Scientist: The target is a DUF2190 domain-containing protein from a Gammaproteobacteria bacterium.

Target sequence: MSVTQDTFGQYAGIGFHGQQNTDFPSWISSQHAEGGAIPFGVAVSFGTADHQAVIGGAASADLIGVTVRTQAVENNAAGESVYAEDKAMSVMEKGRMFVTVSDGATRGAPVYVVPATGELVSTVGTNVALTGARFLRSCAAGEVSEIEIK

Starting minibinder: QNRARQFMREFYQGGGYSREERRRFNRQIGQLSFEQRRFLAQQIERDIRFARRFGQQDNPQRFLQRARENQ

Structure prediction before any mutation:
């Protein structure tokens, strides 16, 4: 397992989407982005070969973890920072991370994953559970919460 | 709910879509903003609910096109 370097202070220091909370232990693996660029702070699942992962996933058992923000990236066509296709990416399997929660969060509630995109949300709907994950604080829709993956 | 899971399983696990079609879909997702991906997810969920009720399913590529155009 590897720990992704993060640049403290560059992003206002209050927690932003995909930022690891390095004050707590983590279990982070290296996976190559399979099938396309993958943004930060999204869940990924097993790809077709060892150490490859695809965005999102259809079943909780297939999910590996959540991509960790790093500085060594490119911007996609929409201007968002992403891991380029086939690039090695840091995927948090256990630990704490800050994430923007489009539908808001309730402290202690389970974390769900949008299968097609890997987005972390609080709504069950057609989404799949990120096993062992919970929101550590409540937040309004579109604001940042912190998740823990055990 | 079962149809939504079946749709995504077929999409990711080789249902009605080839590995190359899935790769093209994922490459397009990788070019979207956060807001475009949110819109995409909403469109997919809506159309899965519609397909469950009316027996029709949309093509995933159409969801991507709508998301790009909405931003």

Every structure and binding outcome here is predicted, and none is measured.

What does R5H+L64I do? Binder R5 grazes target N127, and L64 has no steady contact.

Colleague: It is predicted to destabilize the complex greatly. The mutant has no reliable placement on the target, and such sparse original contacts don't explain why. The starting design remains the running best.

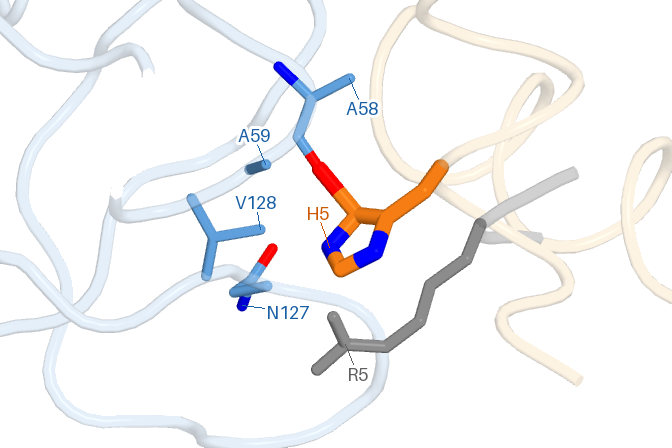
R5H near target A58, A59, N127 and V128, with the old side chain gray, the new one orange and target residues blue. Dashes in these pictures mark polar contacts in a single prediction; the text goes by what most predictions agree on, which may be fewer bonds.

Scientist: And R23K+F25E? Both are in the binder's second helix, where R23 rests against target G35 and F25 brushes target A116.

Colleague: Predicted binding is sharply reduced, and the binding arrangement becomes uncertain. Lysine keeps the charge but lacks arginine's flat guanidinium group, while glutamate puts a charge beside a nonpolar alanine. Either could be responsible.

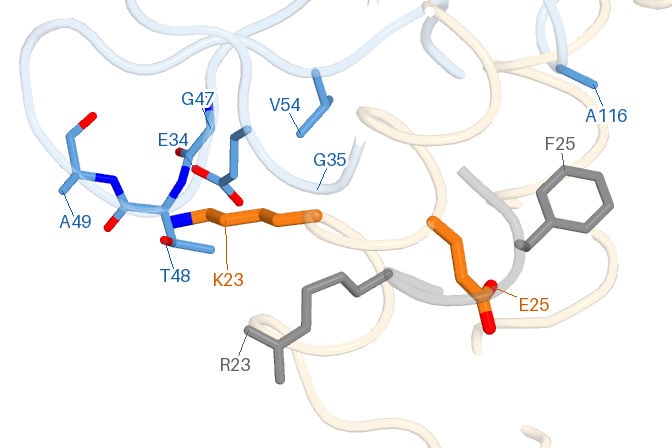
R23K+F25E laid onto the earlier pose, near target E34, G35, V54 and A116.

Scientist: In M8L+Q31G, binder M8 lies against target P115, and Q31 touches target A77 and hydrogen-bonds to its backbone. What happens?

Colleague: The pair is predicted to destabilize the complex severely, leaving no dependable pose. Glycine has no side chain to make that bond and tends to loosen helices, though the leucine may also matter.

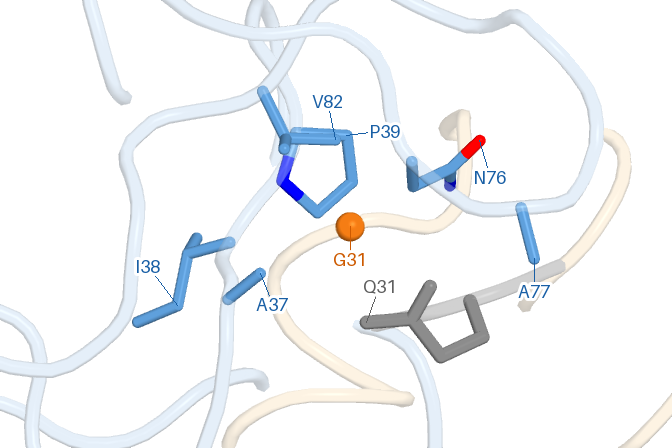
Q31G laid onto the earlier pose, near target P39, N76 and A77.

Scientist: What about I29V+Q56E? Binder I29 only skims target I55 and A116, and Q56, in the fourth helix, makes no lasting contact.

Colleague: Predicted binding is improved, making this the running best. V29 settles against target T117, while E56 stays off the interface. Binder Y12 also gains contact with target A58, and binder F25 with target A116. The smaller valine may let the surfaces fit more closely, but its effect isn't isolated.

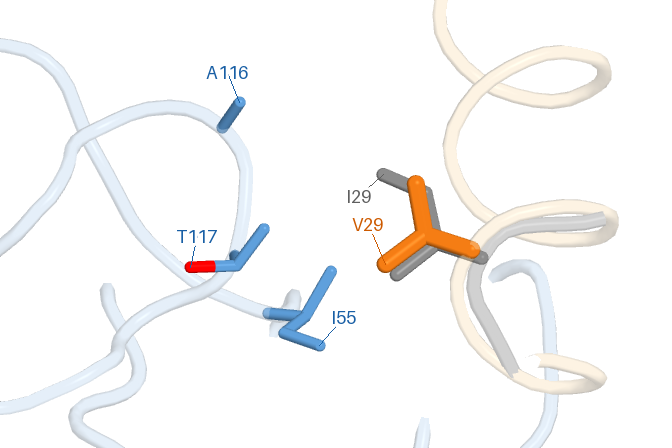
I29V beside target I55, A116 and T117.

Scientist: On that background, how does R23N+S33H fare? Binder R23 meets target G35, and S33, in the loop after the second helix, sits against target E80.

Colleague: There is a large reduction in predicted binding, with no trustworthy pose. Asparagine may be too short to replace arginine, or histidine may crowd the loop.

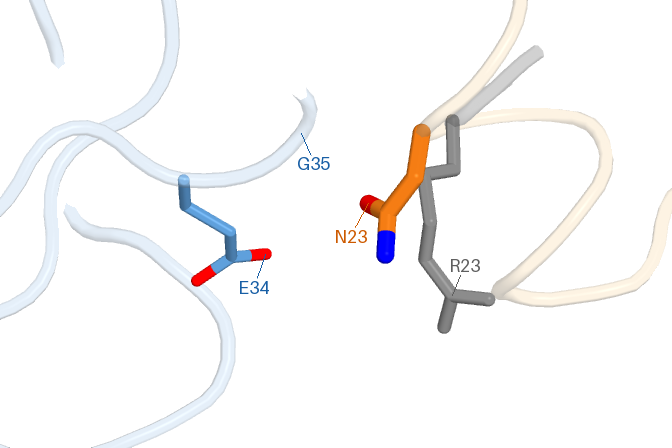
R23N near target E34 and G35.

Scientist: Take R19Y+R27E+V29I. Binder R19 grazes target T48, and V29 contacts target T117. R27 touches target G36, shares a backbone hydrogen bond with G35 and forms a salt bridge with E85.

Colleague: These are predicted to destabilize the complex heavily, and the binder has no clear placement. Charge reversal beside target E85 is a plausible cause, since attraction would become repulsion. The other substitutions may contribute, although the starting design accommodates I29.

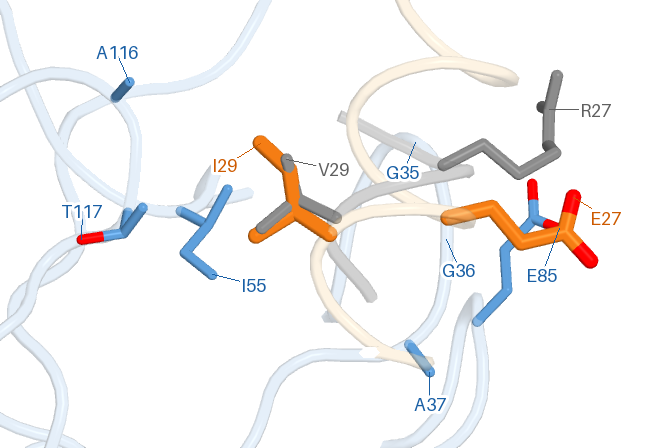
R27E+V29I near target G35, G36, E85 and T117.

Scientist: What comes of M8H+I48P? Binder M8 leans on target P115, and I48, in the fourth helix, just reaches target T126.

Colleague: This mutant is predicted to stabilize the complex and becomes the running best. H8 keeps the contact with target P115, perhaps because its flat ring suits proline, and P48 has no steady contact. Binder V29 loses target T117, while binder Y12 and Q31 lose hydrogen bonds to the backbone of target P115 and A77, respectively. The contacts don't account for the gain.

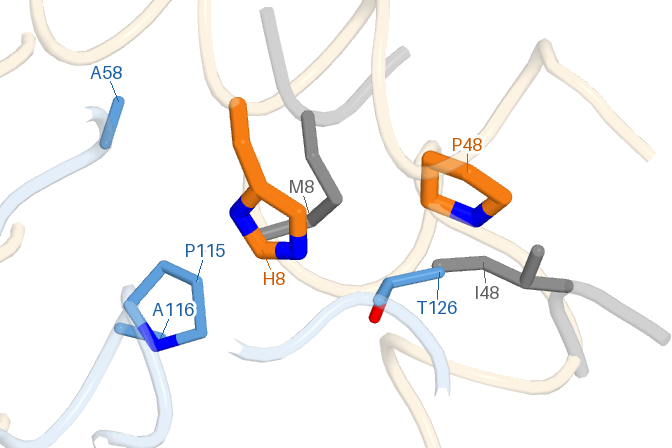
M8H+I48P near target A58, P115, A116 and T126.

Scientist: How about Q31G+F34E? Binder Q31 now only brushes target N76, A77 and A78. F34, in the third helix, covers target T100, S102 and E119, and its backbone hydrogen-bonds to target E80.

Colleague: Predicted binding is greatly reduced. G31 keeps the faint contacts and E34 the backbone bond, but the ring's packing is gone and a negative charge sits near target E119. Binder H8 gains contacts along target I55 to G57, while binder A4 loses target T126, and binder Y12 and F25 lose interactions with target A116. Lost packing and repulsion are likely culprits, possibly with the glycine.

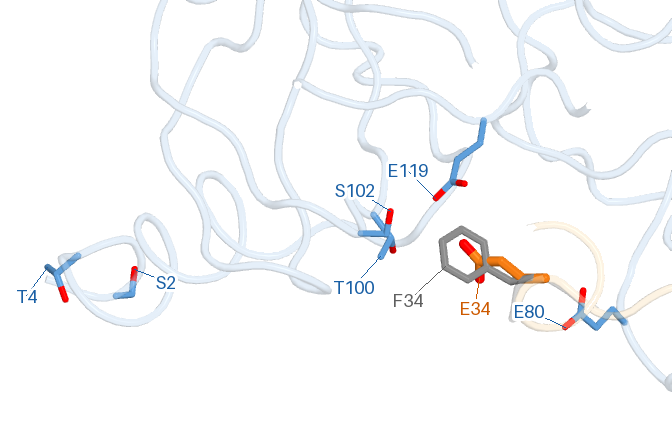
F34E near target E80, T100, S102 and E119.

Scientist: Consider Q13S+R37K. Binder Q13 lightly touches target A59 and D62. R37, in the third helix, lies against target P39 and T117 and forms a salt bridge with E80.

Colleague: The prediction is a strongly destabilized complex without a settled pose. Positive charge alone may not suffice at binder position 37, since arginine offers longer reach and more hydrogen-bond donors than lysine. The serine's share is unknown.

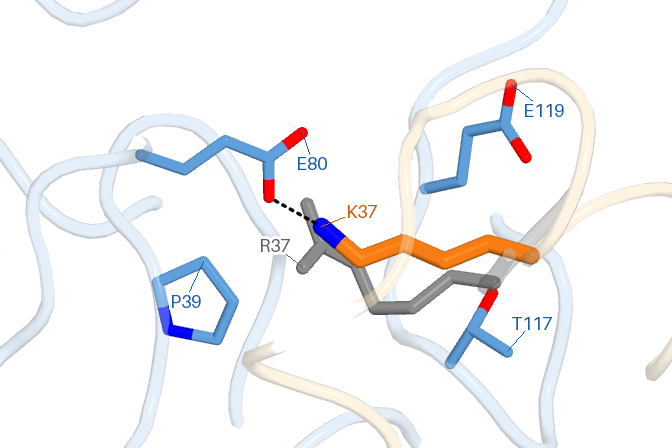
R37K near target P39, E80, T117 and E119.

Scientist: Then F34H+I44V? Binder F34 covers the patch around target T100, and I44, further along that helix, skims target A116.

Colleague: Predicted binding is again much reduced. H34 keeps the backbone bond to target E80 but loses the packing, and V44 has no steady contact. Binder Q31 regains its contact and hydrogen bond with target A77. Like glutamate, histidine is smaller and more polar than phenylalanine, which suggests this patch favors a large nonpolar ring.

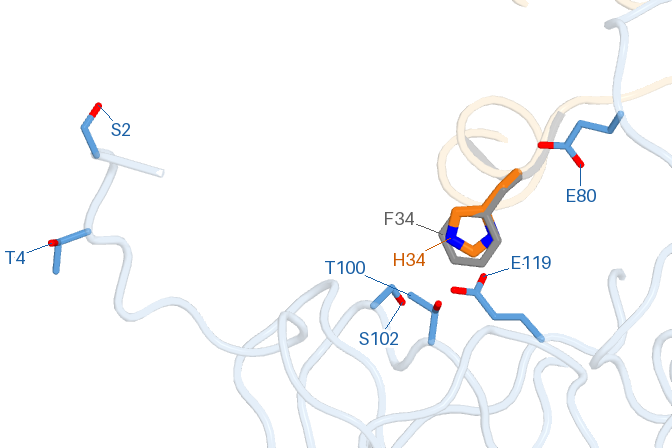
F34H near target E80, T100, S102 and E119.

Scientist: What does F11Y+Y12R do in the binder's first helix? F11 has no regular contact. Y12 lies against target A58, P115 and A116, with a hydrogen bond to the A116 backbone.

Colleague: It is predicted to stabilize the complex, so both substitutions join the running best. R12 trades the tyrosine's contacts for packing and a salt bridge with target D62. Y11 makes no steady contact, and binder A4 loses target T126. The new charge pair may explain the gain, though the substitutions aren't separated.

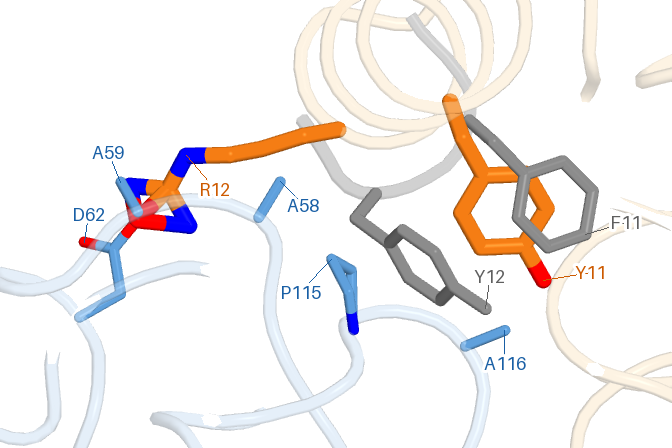
F11Y+Y12R near target A58, D62, P115 and A116.

Scientist: And N26Q+R27Q? Binder N26 rests on target I55, while R27 has its backbone bond to target G35 and salt bridge with E85.

Colleague: Predicted binding is reduced. The longer Q26 contacts target G35 and V54 instead. Q27 keeps the backbone bond but, being neutral, loses the salt bridge. As with R27E, losing the positive charge may hurt, and so may leaving target I55.

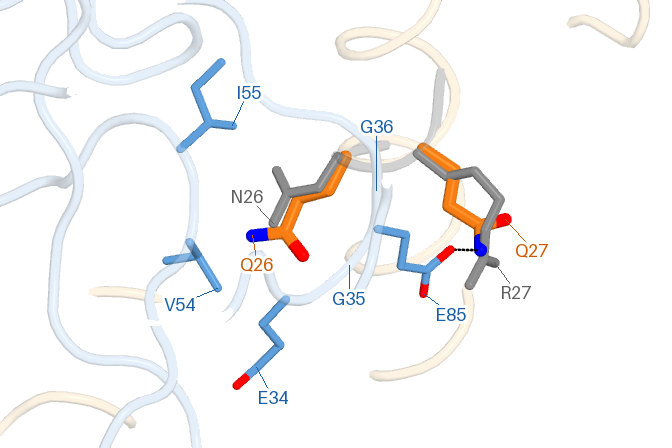
N26Q+R27Q near target G35, V54, I55 and E85.

Scientist: What about R23N+R37N+Q61L? Binder R23 touches target G35, and R37 contacts target P39, T117 and E80. Q61, in the fifth helix, grazes target A77 and A78.

Colleague: Together they are predicted to destabilize the complex drastically, with no credible pose. N37 lacks the charge for a salt bridge and, like lysine, lacks arginine's reach. That is a likely contributor, but N23 or L61 could matter too.

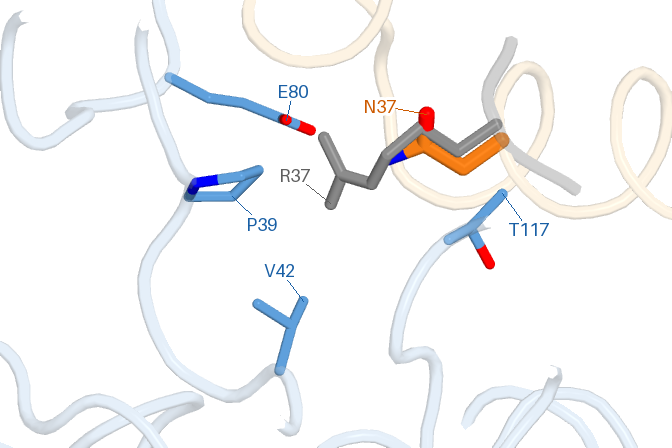
R37N near target P39, V42, E80 and T117.

Scientist: Q36R+L40K changes the binder's third helix, where Q36 brushes target A78 and L40 brushes target T117. How does it fare?

Colleague: Predicted binding is far weaker, and the pose is unresolved. Those light contacts explain little. Adding positive charges near binder R37, or removing a leucine that may support the fold, could be responsible.

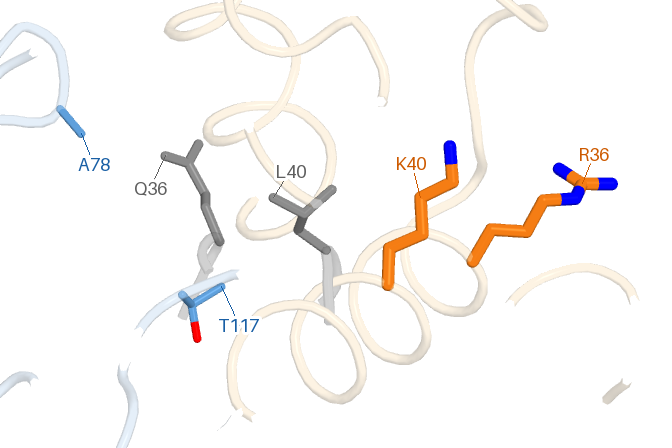
Q36R+L40K laid onto the earlier pose, near target A78 and T117.

Scientist: In R5I+Q61Y, binder R5 now hydrogen-bonds to the backbone of target T126 and N127, and Q61 skims target A77 and A78. What is the result?

Colleague: The complex is predicted to be greatly destabilized. The binder shifts, and neither new residue holds a contact, although binder R38 gains a hydrogen bond to the backbone of target S102. Isoleucine's side chain cannot hydrogen-bond, and both it and the earlier histidine are shorter than arginine, so lost reach may contribute.

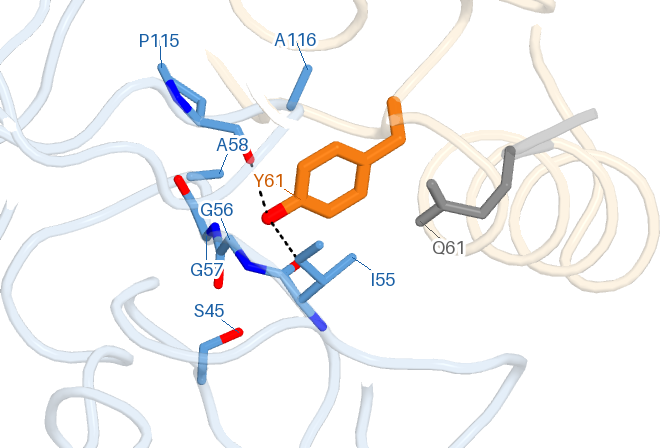
Q61Y with the old binder laid onto the new pose, near target I55, A58, P115 and A116.

Scientist: And L40A+Q61P? Binder L40 has its slight contact with target T117, and Q61 with target A77 and A78.

Colleague: Predicted binding is steeply reduced, with no convincing placement. The cause may lie within the binder: alanine, like lysine, gives up leucine's nonpolar bulk, and proline can disrupt a helix.

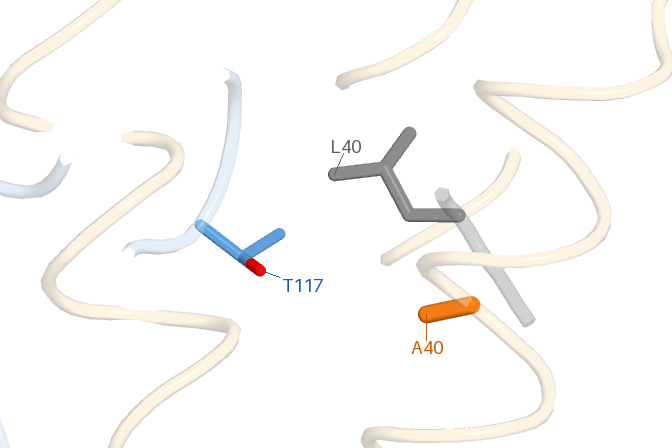
L40A laid onto the earlier pose, near target T117.

Scientist: How does H8R+F34Q+I44R do? Binder H8 sits against target P115, and I44 grazes target A116. F34 covers target T100 and S102, with its backbone bonded to E80.

Colleague: It is predicted to destabilize the complex substantially, and no reliable pose emerges. Glutamine is another polar replacement for F34, consistent with a need for the nonpolar ring. The arginines also put charges beside nonpolar target residues, so the cause is ambiguous.

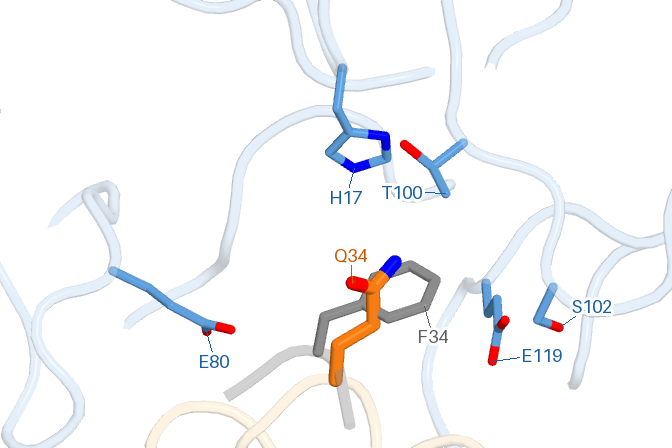
F34Q near target H17, E80, T100, S102 and E119.

Scientist: What about Y17F+Q28N+G55A? Binder Y17 is in a loop, Q28 in the second helix and G55 in the fourth, and none steadily touches the target.

Colleague: Predicted binding is improved, and this becomes the running best. The new residues also stay off the interface, so contacts don't explain it. Alanine favors helices more than glycine does and might steady the binder.

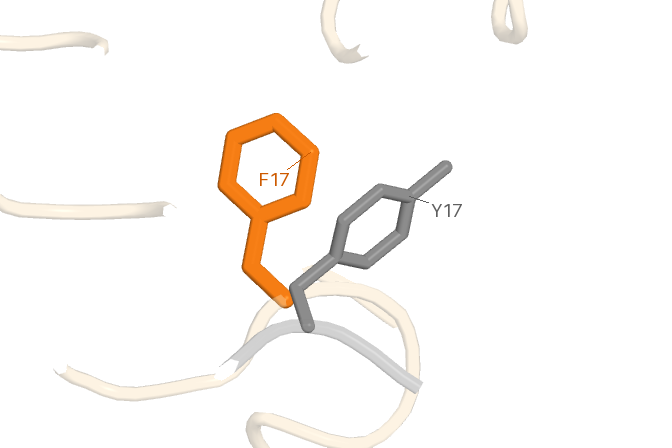
Y17F, with no target residue close enough to draw.

Scientist: And R23L+R38K? Binder R23 now only brushes target G35, while R38, in the third helix, rests against target S102.

Colleague: The pair is predicted to destabilize the complex markedly. Both contacts persist, but the binder shifts on the target. Every mutant replacing R23 has much lower predicted binding, hinting at a role its light contact doesn't reveal, though each carries other substitutions.

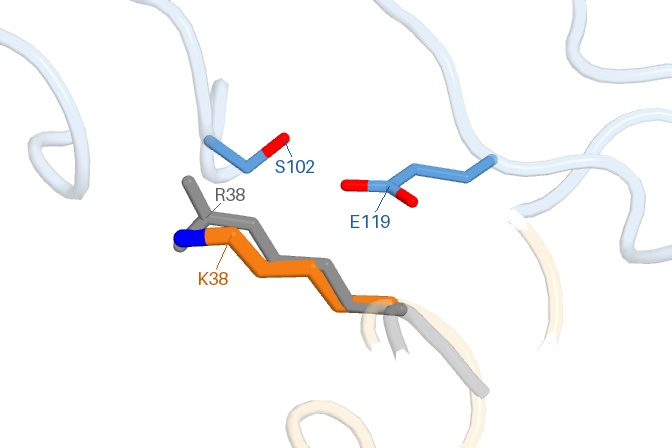
R38K near target S102 and E119.

Scientist: Which design is best overall?

Colleague: The one carrying I29V+Q56E, M8H+I48P, F11Y+Y12R and Y17F+Q28N+G55A. Its predicted binding is greatly improved over the start, and its interface is modelled with confidence.

Final sequence: QNRARQFHREYRQGGGFSREERRRFNRNVGQLSFEQRRFLAQQIERDPRFARRFAEQDNPQRFLQRARENQ

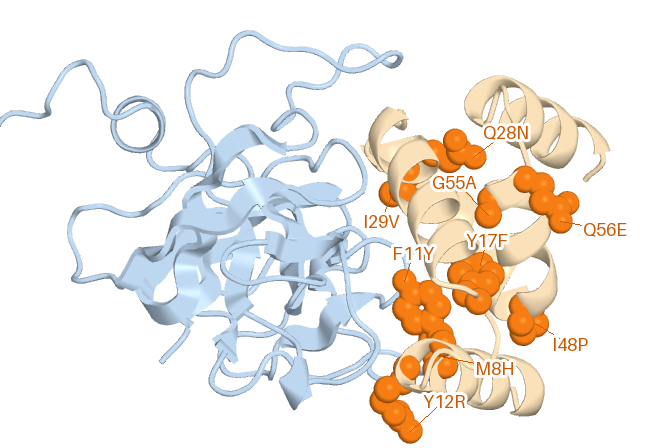
The final complex, with the target pale blue, the binder pale orange and side chains that differ from the start as orange spheres.

Scientist: What does this target want from a binder?

Colleague: The predictions favor a large nonpolar ring at binder position 34, over target T100 and S102, and arginine at 37, lying against target P39 and T117 and pairing with E80. Binder R38 adds contact with target S102. Backbone hydrogen bonds run from binder R27 to target G35, from binder G30 and L32 to target N76, and from binder F34 to target E80.

Around these, rings and polar side chains complete the modelled fit. Binder H8 lies against target P115 and, like binder E45, hydrogen-bonds to target T126. Binder F25 meets target A116, binder N26 meets target I55, and binder Q61 meets target A77 and A78. Binder Y11 and R12 both contact target A58.

Arginine is favored at binder positions 12 and 27, although their salt bridges to target D62 and E85 don't appear in the final model. The predictions also favor keeping binder R5, R23, Q31, L40 and I44. They disfavor polar replacements for binder F34, shorter side chains at 37, and acidic residues facing target E85 or E119. Since substitutions always come in groups, each single-position preference remains an inference.